Side-chain substitutions in a minibinder against a GreA/GreB elongation factor

The surface we are looking at consists of a short stretch near the target's N-terminus and the neighboring helical faces, where leucine, valine and isoleucine side chains lie among charged ones. It belongs to a GreA/GreB family elongation factor from Bacillota, and a 94-residue minibinder is modelled over it. All structures and binding effects here are predictions, so experiments might tell a different story.

The target sequence: MTESVLLGELKEALITHLVEVEEQCDVFIEEFFPHPSPEREQAKKKVEEYINTLEGLVQEAHQIKEKGTFPLVIIGSRVELKDLKTNELLVVQLILPLGELPGENGISPLSPLGQALFLKKIGDEIEVEAPGGTFQYRIMGIYYPADR

The starting binder: GPYVLAASFRSEEELALFLREARRRGVLANVLRALREFFERELREAPPEERARVLAYRELVRRFRREHPDAEVADVDVHVRSLGGEFYVFVQER

Computed backbone of the complex, before any changes:
């Protein structure tokens, strides 16, 4: 009854992340795109689009929880991938790049794989160019918060 | 989560429920102050169609302040924001 106004875990996590993005976006842009450039303006636009996406997810959190699957790869999500050449499964987690060391399966959203995965949906196929060659993956599952 | 209390409301009934919970948790004074400041800002900027709701919320906050004049101030920060027709309140230990 009084708990009807308390935020559920998913909604709380999403809006906490949204607030963090809003508070830290200028610092992020200044650190990684410090000079006027087309890349800086593109990064600002991407951050703006991400904020709008997170606002939508907050508003839909109840429906997302009822479905049991998370619809988009966002920062902090755990992503299950199938390597389309070897048929092997792997799990990665997108992790904020600032000041933190990634865990064993953590990847930066600024890395080639992280950039390719960002905002993709279950079933999407991606191709990544990396020093070890070209990799092709299909997104098999998305989980947020990651320990879900 | 990182919050002592995290909630949202979209009606006077829900705001009243939240304020009772804030009182139970010992943070009512902090929450009332934050909401008063927030709704005063909202009234300066709100479109005419939203003013009646914000005024009603402000009056409910004022009523709780009158009913609980001796509520103690806790060592917490309170953040309030609006999104999608709802108001969100976060209470975090300092």

At the start, the binder's first strand makes backbone hydrogen bonds from A6 and S8 to target L7 and V5. Its first helix also meets V5, while its second and third strands cover the target's helices. Each trial alters the best design so far, the incumbent, and is compared with it.

We begin with E14H, in the first helix, and predicted binding is greatly reduced. The glutamate rests against target V5, whereas the histidine variant has no reliable bound pose. The ring may fit poorly where a flexible chain lay.

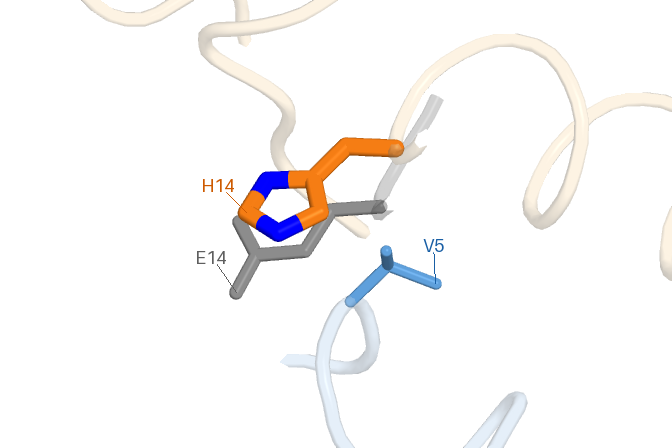
E14H beside target V5, with the old side chain gray, the new one orange and target residues blue. Dashes in these pictures mark polar contacts in a single prediction; some don't hold up in repeat predictions, and the text doesn't count them.

Next comes L17W/Y88W, which is far inferior by the score. Binder L17, in the first helix, touches target V5, and Y88, on the third strand, covers target L7 and I15. With two tryptophans the binder cannot be placed confidently. Bulk is a plausible cause, but we cannot blame either site alone.

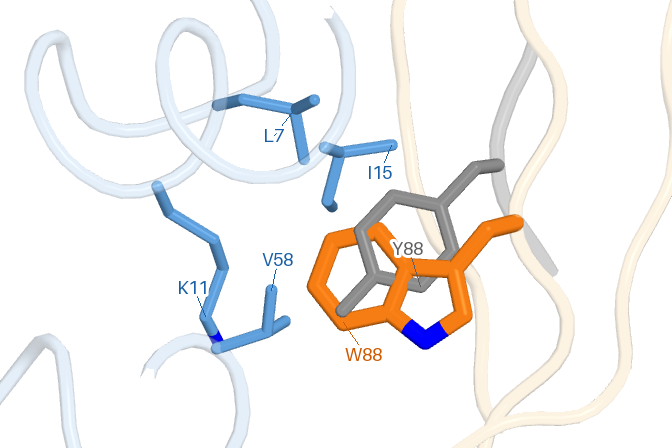
Y88W with target L7, K11, I15 and V58.

E21D/G84Y is computed to be strongly unfavorable. Helix residue E21 only grazes target T2, as loop residue G84 does target Q59, yet the variant's pose is uncertain. Such light contacts do not explain the loss.

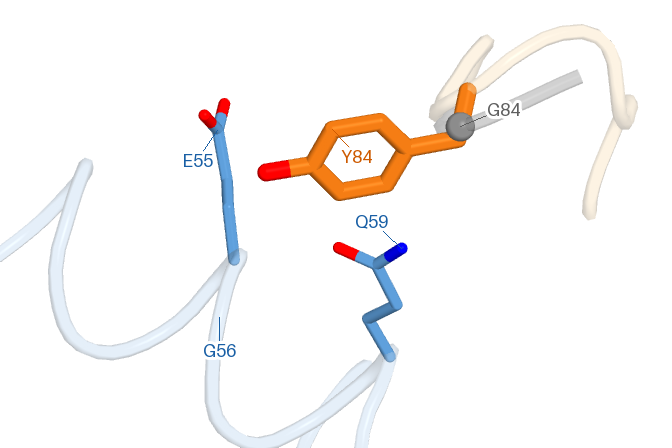
G84Y with target E55, G56 and Q59.

With E21N alone, predicted binding is again sharply reduced, and no dependable complex emerges. The faint contact with target T2 offers little explanation. Both replacements at this position shorten the side chain, so its length may matter.

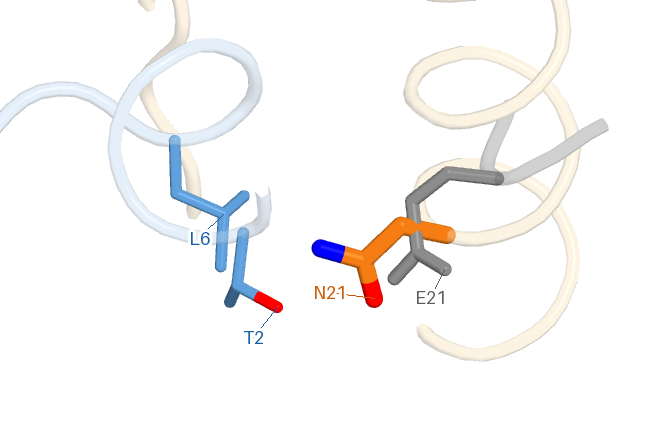
E21N with target T2 and L6.

F18V, also in the first helix, improves predicted binding. The phenylalanine hardly reaches target V5, while the valine settles against it, suggesting a better hydrophobic fit in this version of the binder. F18V is carried forward.

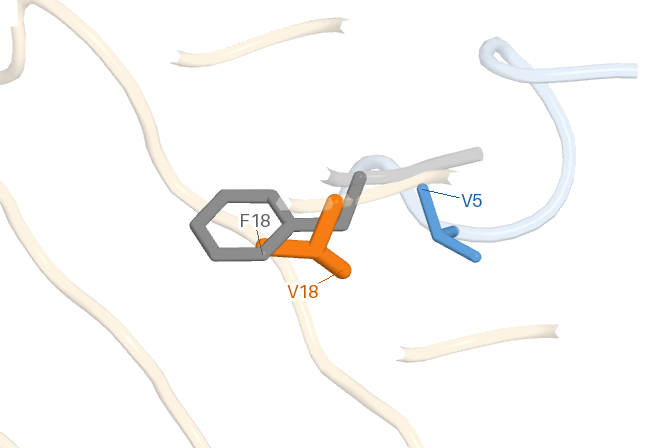
F18V with target V5.

On that background, Y88E is far inferior by the score. The tyrosine lies over target L7 and I15, and the glutamate variant has no trustworthy pose. Putting a charge against two hydrocarbon side chains is probably costly, because it must shed water with little in return.

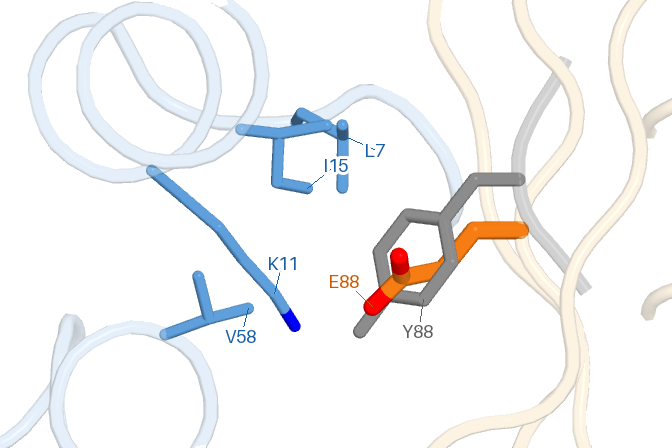
Y88E with target L7, K11, I15 and V58.

E14I reduces predicted binding, though less drastically than histidine did. Glutamate and isoleucine both touch target V5, so the contacts leave the difference unexplained. A more hydrophobic residue is not automatically a better neighbor for a valine.

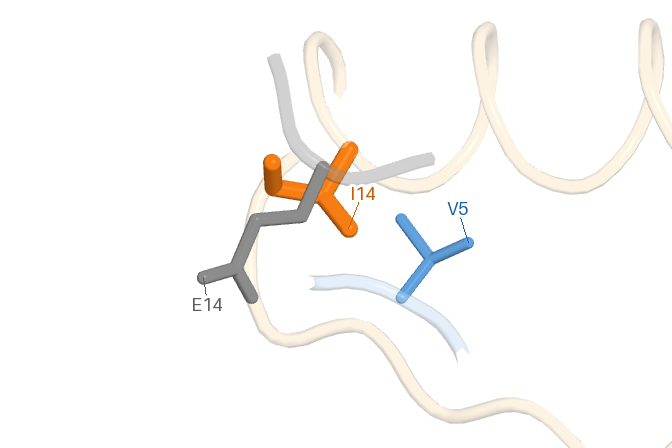
E14I with target V5.

V18W is computed to be highly unfavorable. The valine's contact with target V5 gives way to an uncertain complex. Tryptophan, larger even than the original phenylalanine, probably exceeds the room available.

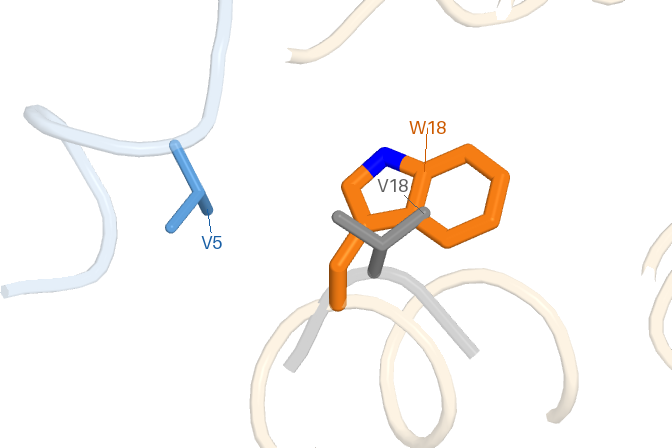
V18W with target V5.

Moving to the first strand, A7V is inferior by the score. In the incumbent the alanine touches target L6, and valine reaches both V5 and L6. The added contact does not pay off, perhaps because a branched side chain crowds the closely paired backbones.

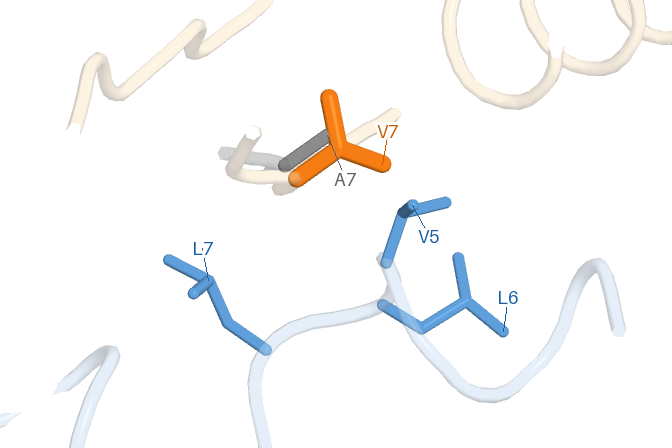
A7V with target V5, L6 and L7.

A7G/L17F greatly reduces predicted binding. Before the change, binder A7 meets target L6, and L17 meets target T2 and V5; afterward, the placement is unreliable. Glycine could loosen the strand and phenylalanine could crowd the target's N-terminus, but the trial does not separate them.

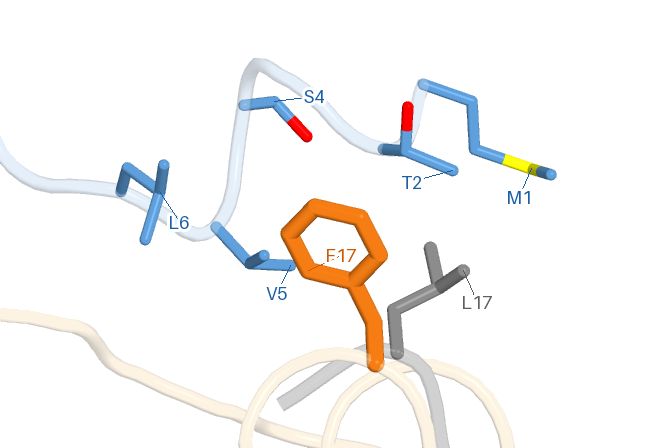
L17F with target M1, T2, S4, V5 and L6.

With F90L, on the third strand, predicted binding is greatly improved. Phenylalanine contacts target L7 and I15, and leucine keeps only I15. The contacts alone do not account for the gain, although a smaller, more adaptable hydrophobic side chain may let the sheet sit better on the target helix. The incumbent now carries F18V/F90L.

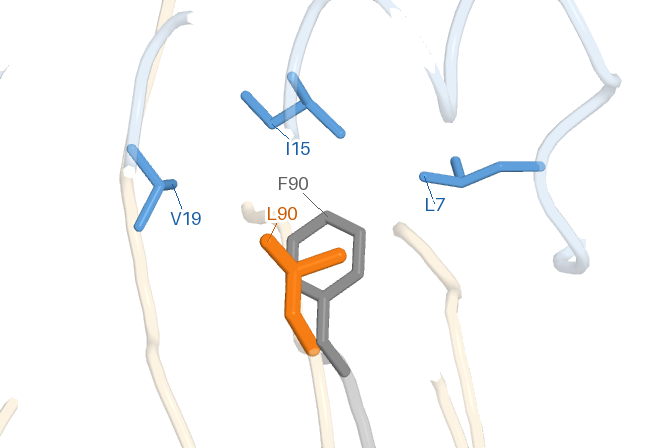
F90L with target L7, I15 and V19.

Y3V/L83I is superior by the score. In the binder's N-terminal loop, V3 keeps the tyrosine's contact with target E12 but gives up its packing and hydrogen bond with T16. On the second strand, I83 meets target E55, V58 and Q59, just as leucine did. Elsewhere, binder R81 gains target L18, binder L90 gains target T16, and binder Y88 trades packing against target K11 for a hydrogen bond to it. The benefit may come from this wider adjustment, and neither substitution can claim it alone. Both join the incumbent.

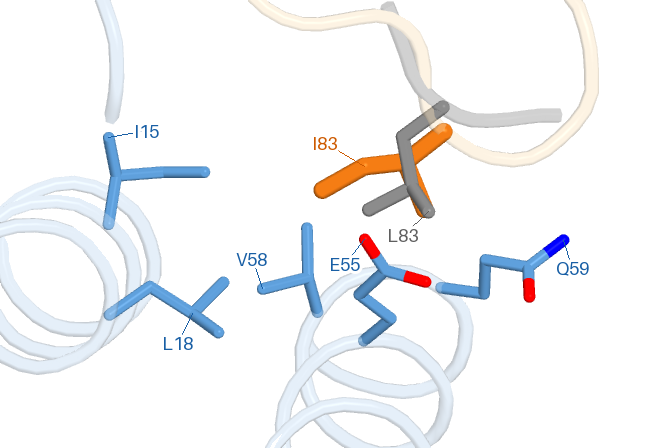
L83I with target I15, L18, E55, V58 and Q59.

S82N, on the second strand, leaves predicted binding essentially unchanged. Serine just brushes target E55, and asparagine makes no lasting contact, as we might expect at the margin of the interface. The incumbent keeps serine.

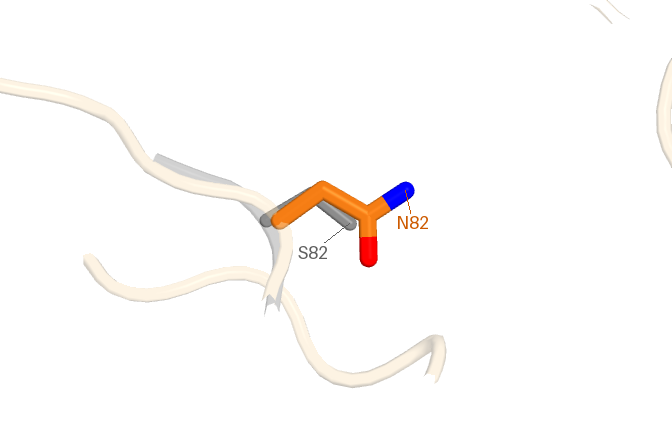
The S82N substitution in the binder.

Back on the first strand, A6V is computed to be unfavorable. Both side chains touch target L7 and E12, but valine loses the backbone hydrogen bond to L7. Binder L90 also loses target I15 and T16, while binder A7 and H79 pick up target V5 and E23, respectively. The extra bulk seems to hold the backbones apart.

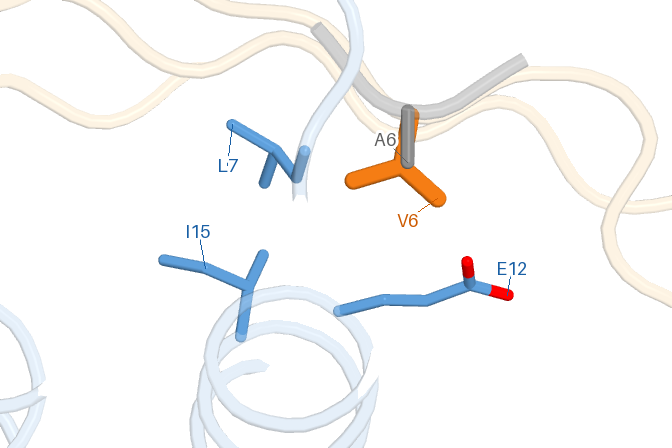
A6V with target L7, E12 and I15.

A6L is far inferior by the score. The leucine holds none of the alanine's contacts, and the binder shifts. Its V3 now meets target T16, V19 and E20, but S8 loses its backbone hydrogen bond to target V5, and E14 and L17 part from target V5 and T2. Together with the valine result, this suggests that position 6 has room only for a small side chain.

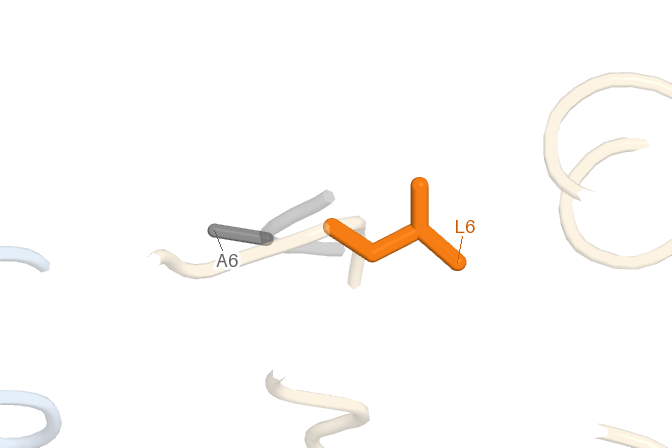
A6L, with the old binder superimposed on the variant's pose.

For Y88I, predicted binding is about unchanged. The tyrosine touches target L7, I15 and V58 and hydrogen-bonds to K11, whereas isoleucine retains just I15. Binder A7 gains target V5, and binder R81 loses target L18 and a salt bridge to E55. Apparently, hydrophobic cover of I15 can suffice without a ring or hydroxyl, which also fits the glutamate result. Tyrosine stays.

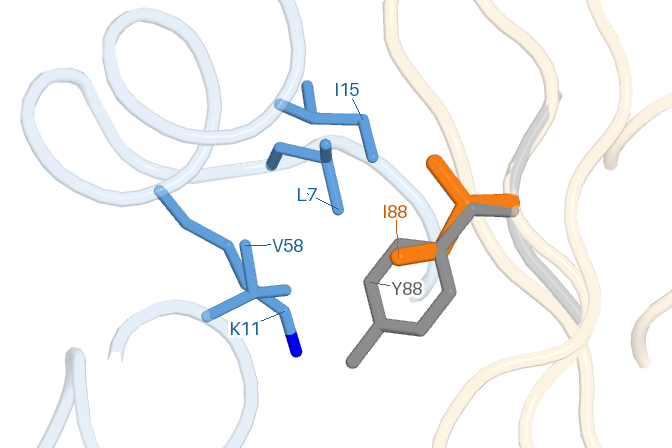
Y88I with target L7, K11, I15 and V58.

V18F restores the starting residue and is computed to be roughly neutral. Contact with target V5 becomes marginal again, binder L17 loses target T2, and binder E86 loses its salt bridge to target K11. Valine's earlier advantage therefore seems to depend on the rest of the binder. The incumbent keeps valine.

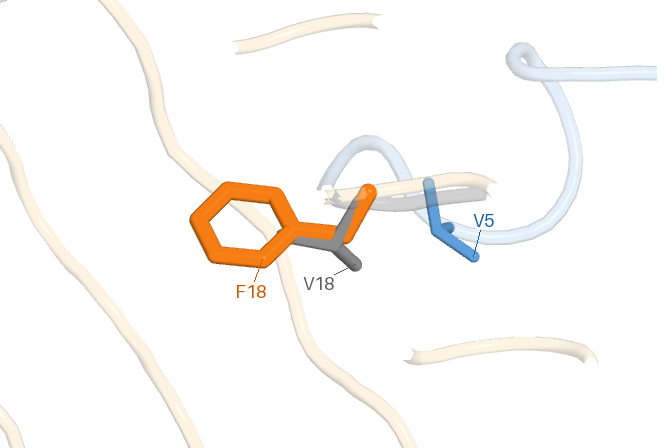
V18F with target V5.

The best design overall carries Y3V/F18V/L83I/F90L. Its predicted binding is greatly improved over the start, and its interface is modelled with confidence.

Its sequence: GPVVLAASFRSEEELALVLREARRRGVLANVLRALREFFERELREAPPEERARVLAYRELVRRFRREHPDAEVADVDVHVRSIGGEFYVLVQER

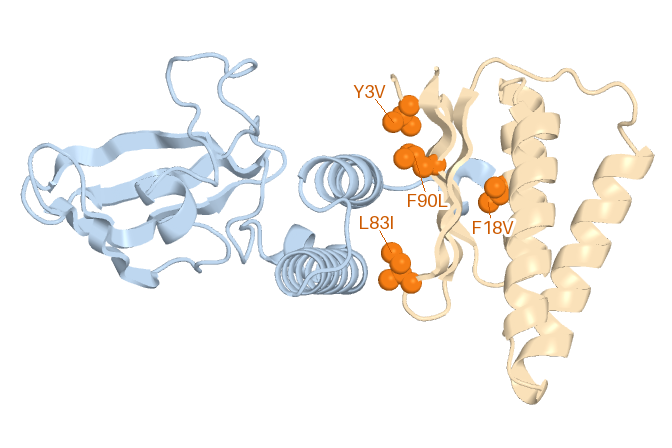
The final complex, with the target pale blue, the binder pale orange and side chains that differ from the start as orange spheres.

So what does this target want? The predictions favor a binder strand that pairs with the backbone of target V5 and L7 through S8 and A6, with small alanines at positions 6 and 7. Around target V5, they favor E14, L17 and valine at 18, where phenylalanine is tolerated in the final background. Binder E21 is best retained despite its faint contact.

Over target I15, the predictions favor hydrophobic side chains: leucine rather than phenylalanine at 90, the clearest single gain, and tyrosine or isoleucine at 88. Binder I83 against target V58 and binder V3 against target E12 are supported only as a pair. Salt bridges from binder R81 to target E22 and E55, and from binder E86 to target K11, complete the modelled interface, though neither position is varied directly. The changes to avoid, by these predictions, are added bulk at 6 or 7, histidine or isoleucine at 14, tryptophan at 18, asparagine at 21 and a negative charge at 88.